Design review of a minibinder against a protochlorophyllide reductase subunit B-like protein

The target is the light-independent protochlorophyllide reductase subunit B-like C-terminal domain-containing protein from Alicyclobacillaceae.

Target sequence: MNYTDQSKQLLDELLSPIPFFARPMAKKMIEKQIFAEAQQAGHETVTEEDVLRGYIIAGAKKEADRDRIKKFLTEKGYDLSKYEDLLA

Starting binder sequence: SETEEERLTRLANRAADKHEDPFEKIIDGEELSEEEKRESKEDLKNVLRALAYFKRRGDLFAGLVFDPMRDNIKENMGDMGEVIDLIDELQ

All structures and binding effects described here are computed predictions, not laboratory measurements.

Round 1 makes one swap in the starting binder, Ala12Tyr, and the predicted outcome is a steep decline in binding. Ala12, in the binder's first helix, rests against target Phe21. With tyrosine there, no reliable bound arrangement emerges, perhaps because a second ring cannot fit. The starting design remains the running best.

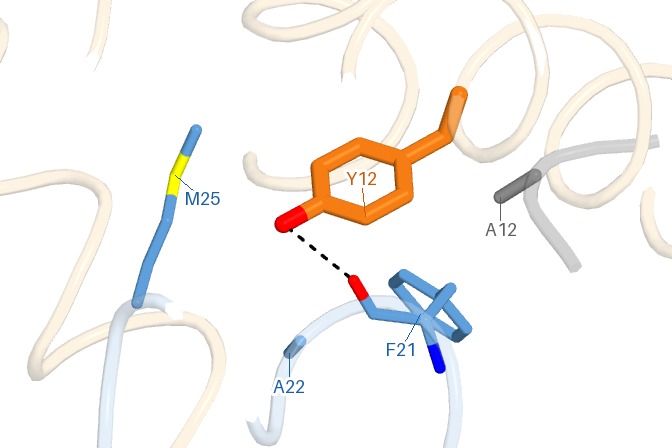
Ala12Tyr near target Phe21, Ala22 and Met25, with the old side chain gray, the new one orange and target residues blue. Throughout, dashed lines are the polar contacts of just the one model drawn; only those that persist from model to model count as bonds in the text.

If Ala50Trp goes ahead in round 2, the running best is expected to be by far the better binder. Ala50 meets target Phe21 from the binder's second helix, and the tryptophan variant cannot be placed on the target with confidence. Crowding is again a likely cause, and alanine stays.

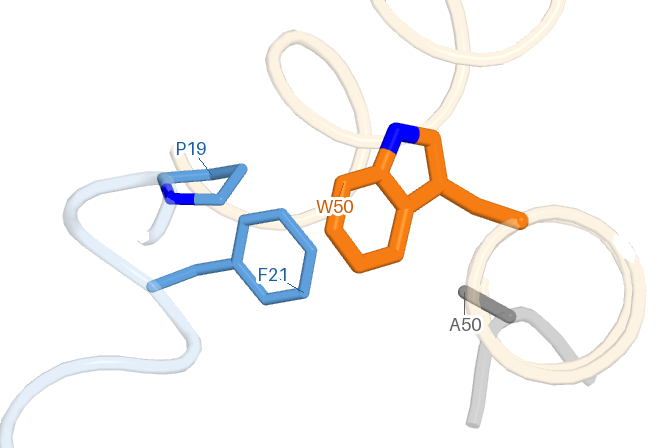
Ala50Trp near target Pro19 and Phe21.

In round 3, the binder with Glu24Asp is a stronger predicted hit than the running best. In the first helix, Glu24 lies against target Lys28, whereas aspartate forms a salt bridge with it, suggesting that the shorter side chain positions its charge better. Binder Phe54, Leu60 and Leu64 also gain contacts with target Pro19, Arg68 and Ala58, respectively. The swap is kept.

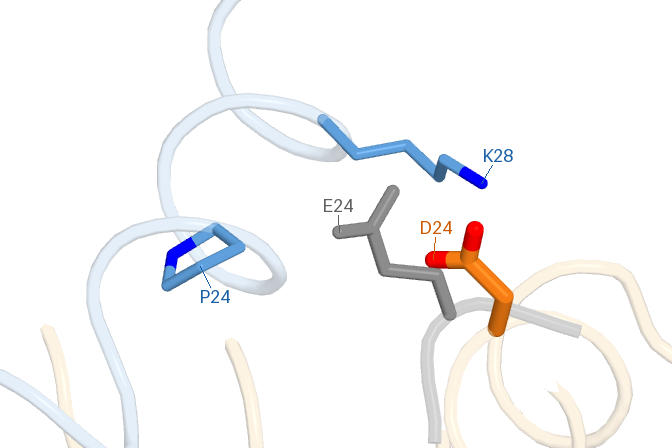
Glu24Asp near target Pro24 and Lys28.

With Ala12Glu/Asp17Leu in round 4, the binder is predicted to bind far less avidly. Both swaps are in the first helix. Glu12 still touches target Phe21, while Leu17 gives up aspartate's faint contact with target Phe20. Binder Asp67 gains a salt bridge to target Lys62, but Asp24 loses its bridge, and binder Ala16 and Leu60 part from target Phe21 and Ile69, respectively. A charge against the nonpolar ring may be costly, though neither swap is tested alone. Both are dropped.

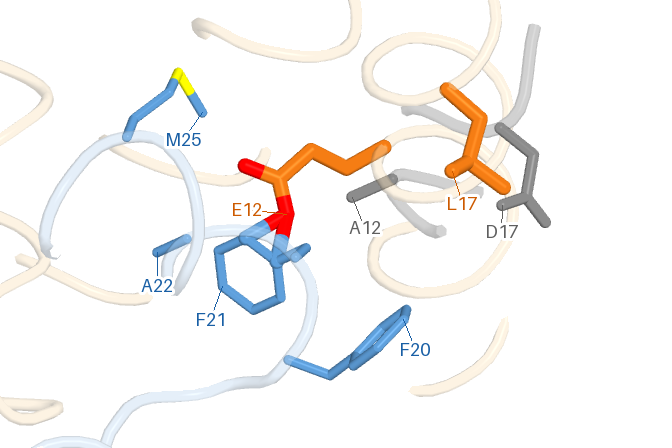
Ala12Glu/Asp17Leu near target Phe20, Phe21, Ala22 and Met25.

Round 5 introduces Asp24Leu/Phe61Trp, and the modelled outcome is an improvement in binding. Leu24 trades the salt bridge for packing against target Pro24, Met25 and Lys28. In the binder's third helix, Phe61 touches target Ile18, and the broader tryptophan ring also reaches target Pro19, Phe21 and Ala22, although binder Phe54 loses target Pro19. Wider nonpolar coverage plausibly explains the gain, but the credit cannot be divided between the swaps. Both carry forward.

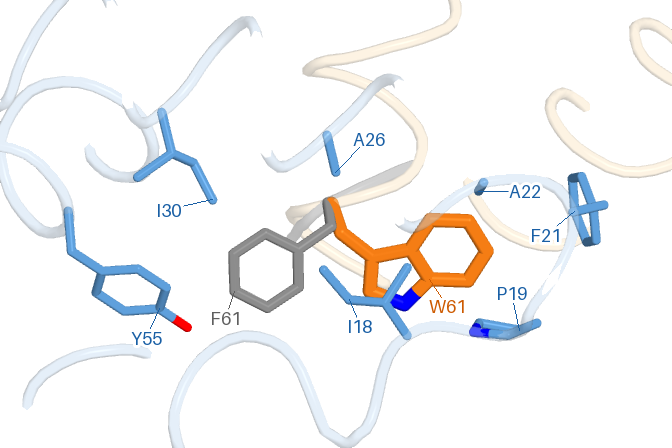
Phe61Trp near target Ile18, Pro19, Phe21, Ala22, Ala26, Ile30 and Tyr55.

If Ala12Val is made in round 6, the running best remains the better predicted binder. Valine keeps alanine's contact with target Phe21, and binder Val47 now meets that ring too. The contacts show no loss, but even a small branched side chain may seat the ring less well. Ala12 stays.

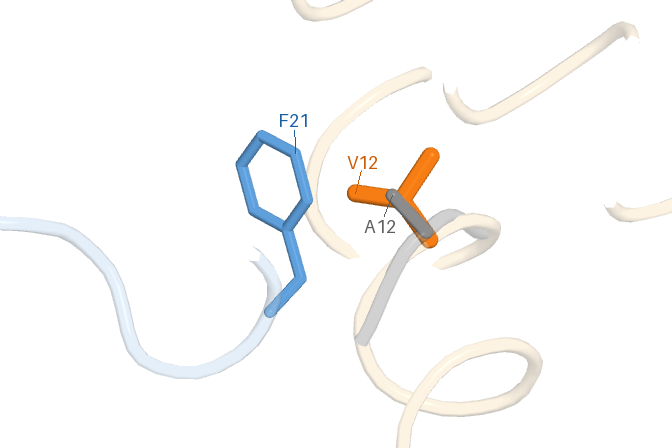
Ala12Val near target Phe21.

In round 7, the binder with Val47Met is computed to be a comparable hit to the running best. Val47, in the second helix, only grazes target Phe21 and Met25. The longer methionine settles against both, and binder Thr9 also reaches target Phe21. The added contact brings no evident benefit, and the swap is left out.

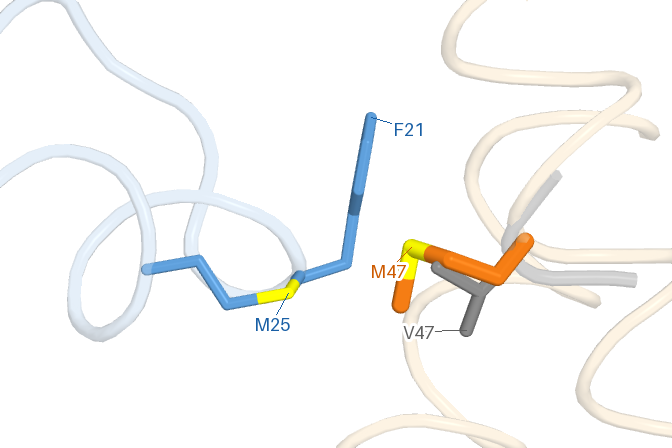
Val47Met near target Phe21 and Met25.

With Asp17Glu in round 8, the binder is expected to hold the target much as before. Either acid leans on target Phe20, so the extra length seems to matter little when charge and partner are unchanged. Asp17 stays.

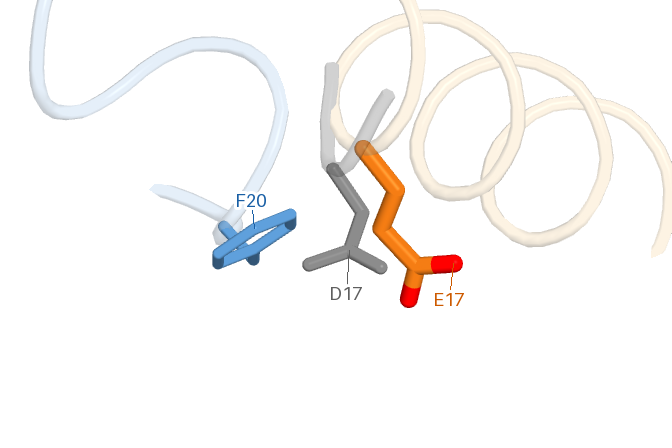
Asp17Glu near target Phe20.

Round 9 brings Met69His, and predicted binding declines sharply. Met69, in the binder's third helix, lies against target Met25, while histidine contacts target Met29 instead. Binder Leu24 loses target Pro24 and Lys28, binder Ile27 also loses that lysine, and binder Lys55 comes close to the like-charged target Lys62. A rigid, more polar ring probably suits this methionine-rich patch poorly and unsettles the surrounding fit. The swap is discarded.

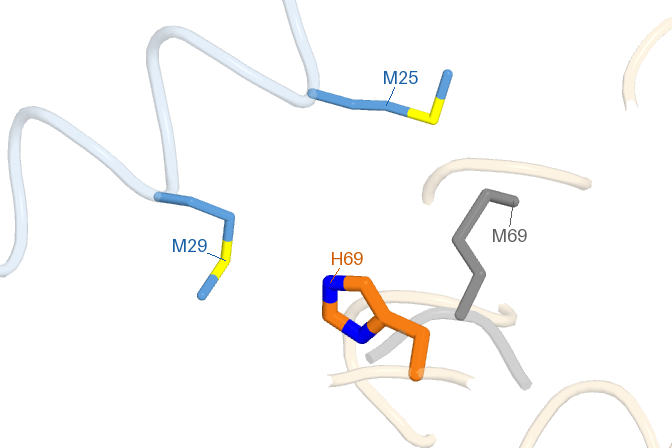
Met69His near target Met25 and Met29.

If Gly58Gln goes ahead in round 10, the running best is roughly matched in predicted binding. Gly58, in a binder loop, hydrogen bonds through its backbone to target Arg68. Glutamine preserves that bond and adds side-chain hydrogen bonding and packing to the same arginine. The cost of ordering a flexible side chain may cancel the benefit. Glycine is retained.

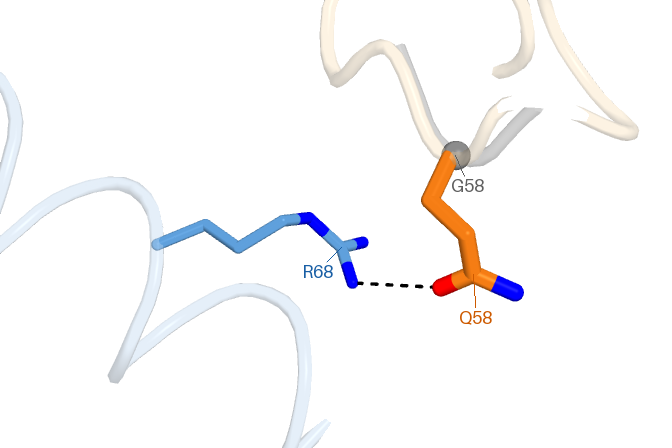
Gly58Gln near target Arg68.

In round 11, the binder with Pro68Asn is modelled as a stronger hit than the running best. Both residues touch target Met29 from the third helix. Elsewhere, binder Phe54 and Asp59 pick up target Pro19, binder Trp61 exchanges target Pro19 and Phe21 for Ala26, and binder Asn13 leaves target Phe20. Proline cannot donate a backbone hydrogen bond, so replacing it may let the helix settle into a better fit. The swap carries forward.

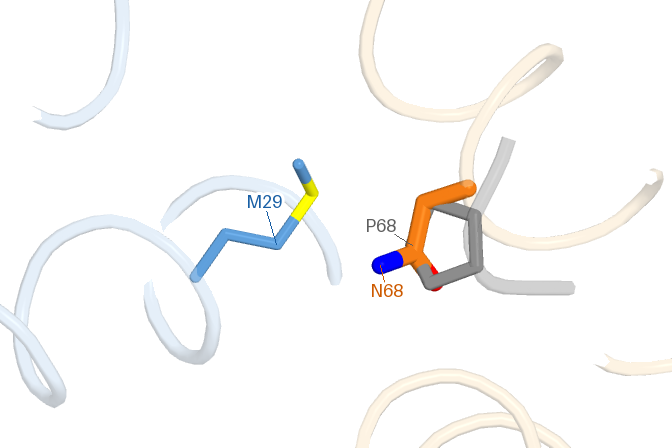
Pro68Asn near target Met29.

With Ala12Ile in round 12, the binder is predicted to bind less avidly. Isoleucine contacts target Phe21 as alanine does, but neighbouring binder Ala16 loses the ring. As with the other swaps here, added bulk appears to be a liability, even when nonpolar. Alanine stays.

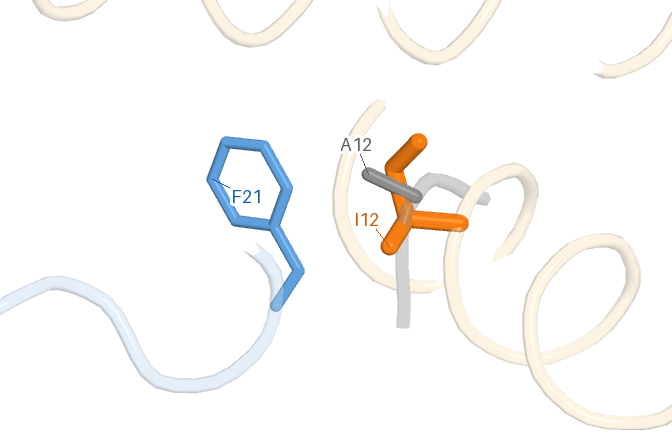
Ala12Ile near target Phe21.

Round 13 makes the swap Phe54Leu, and computed binding is essentially unchanged. Leucine keeps this second-helix position's contacts with target Pro19 and Phe21, suggesting that an aromatic ring is not required. Binder Asn13 gains packing against target Phe21, while binder Trp61 loses target Ala26. The running best keeps Phe54.

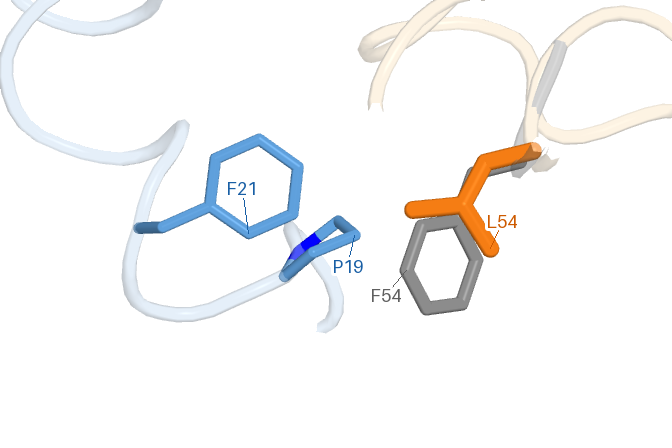
Phe54Leu near target Pro19 and Phe21.

If Ile27Met is made in round 14, the variant is expected to bind about as well as the running best. Ile27, in the first helix, spans target Met25, Lys28 and Met29. Methionine drops the lysine but keeps the other two, which may be the contacts that matter, and binder Asn13 regains target Phe20. The swap is not adopted.

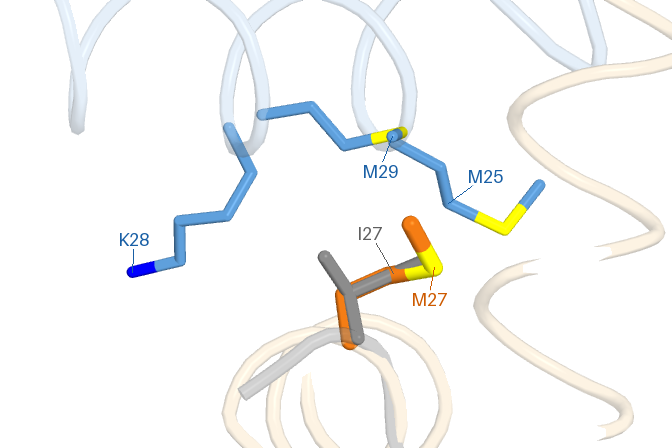
Ile27Met near target Met25, Lys28 and Met29.

In round 15, the binder with Asn13His is a predicted hit on a par with the running best. Asn13, in the first helix, hydrogen bonds to the backbone of target Phe21. Histidine instead rests on target Phe20, and binder Ala16 loses target Phe21. The new packing may offset these losses. Asn13 stays.

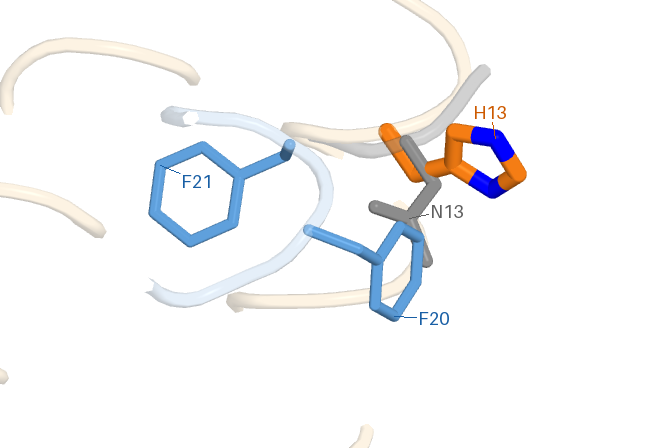
Asn13His near target Phe20 and Phe21.

With Ala16Val in round 16, modelled binding is about the same as before. Valine extends this first-helix position's reach from target Phe21 to Met25 as well, and binder Asn13 and Glu20 gain packing against target Phe21 and Pro24, respectively. Meanwhile, binder Leu60 loses target Arg68 and binder Met69 loses target Met25. The changes seem to balance, and the swap is left out.

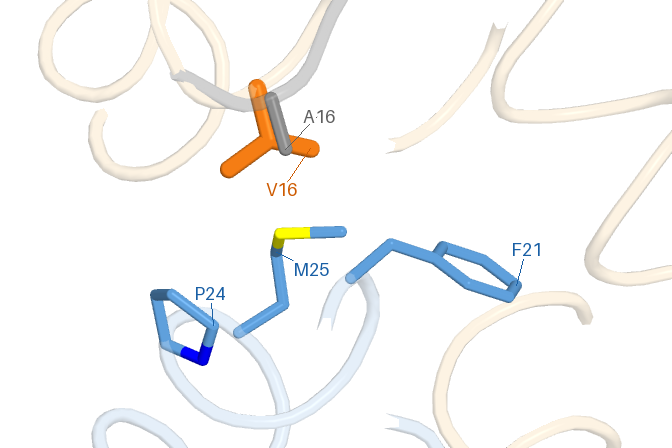
Ala16Val near target Phe21, Pro24 and Met25.

The best design overall comes from round 11. It carries Glu24Leu/Phe61Trp/Pro68Asn and is predicted to bind far better than the starting design.

Final binder sequence: SETEEERLTRLANRAADKHEDPFLKIIDGEELSEEEKRESKEDLKNVLRALAYFKRRGDLWAGLVFDNMRDNIKENMGDMGEVIDLIDELQ

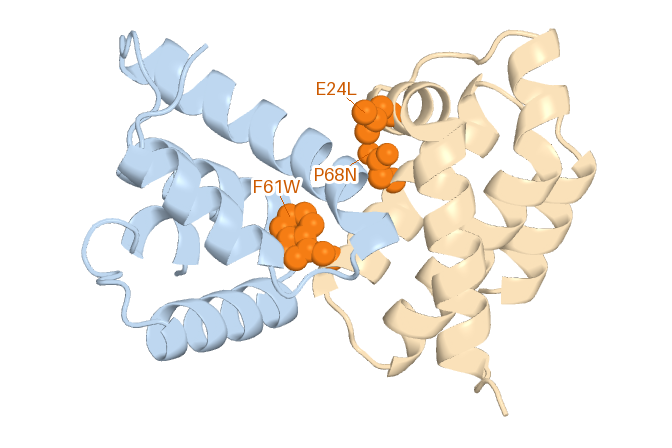
The final complex, with the target pale blue, the binder pale orange and the side chains changed by Glu24Leu/Phe61Trp/Pro68Asn as orange spheres.

The predictions favor a close, nonpolar fit around target Phe21, supplied by binder Ala12, Ala16, Ala50, Leu51 and Phe54. Alanine is the best residue tried at binder positions 12 and 50, while position 16 tolerates valine and position 54 leucine. Around target Met25 and Met29, the favored design presents nonpolar Leu24, Ile27, Val65 and Met69, with asparagine preferred to proline at position 68. Binder Trp61 sets a large aromatic ring against target Ile18, Ala26, Ile30, Tyr55, Ala58 and Gly59 and hydrogen bonds to that tyrosine, although its predicted benefit is seen only together with Leu24. Nearby, binder Leu60 covers target Asp65, Arg68 and Ile69, and binder Leu64 covers target Gly59 and Lys61. Polar links join binder Asp28 to target Lys28, binder Asn13 to the target's Phe21 backbone, and the binder's Gly58 backbone to target Arg68.

The predictions argue against enlarging binder position 12, putting tryptophan at 50 or replacing Met69 with histidine. They show no clear reward for extra contacts from binder positions 16, 47 or 58, so they appear to favor preserving the fit around target Phe21 and Met25 over simply adding contact.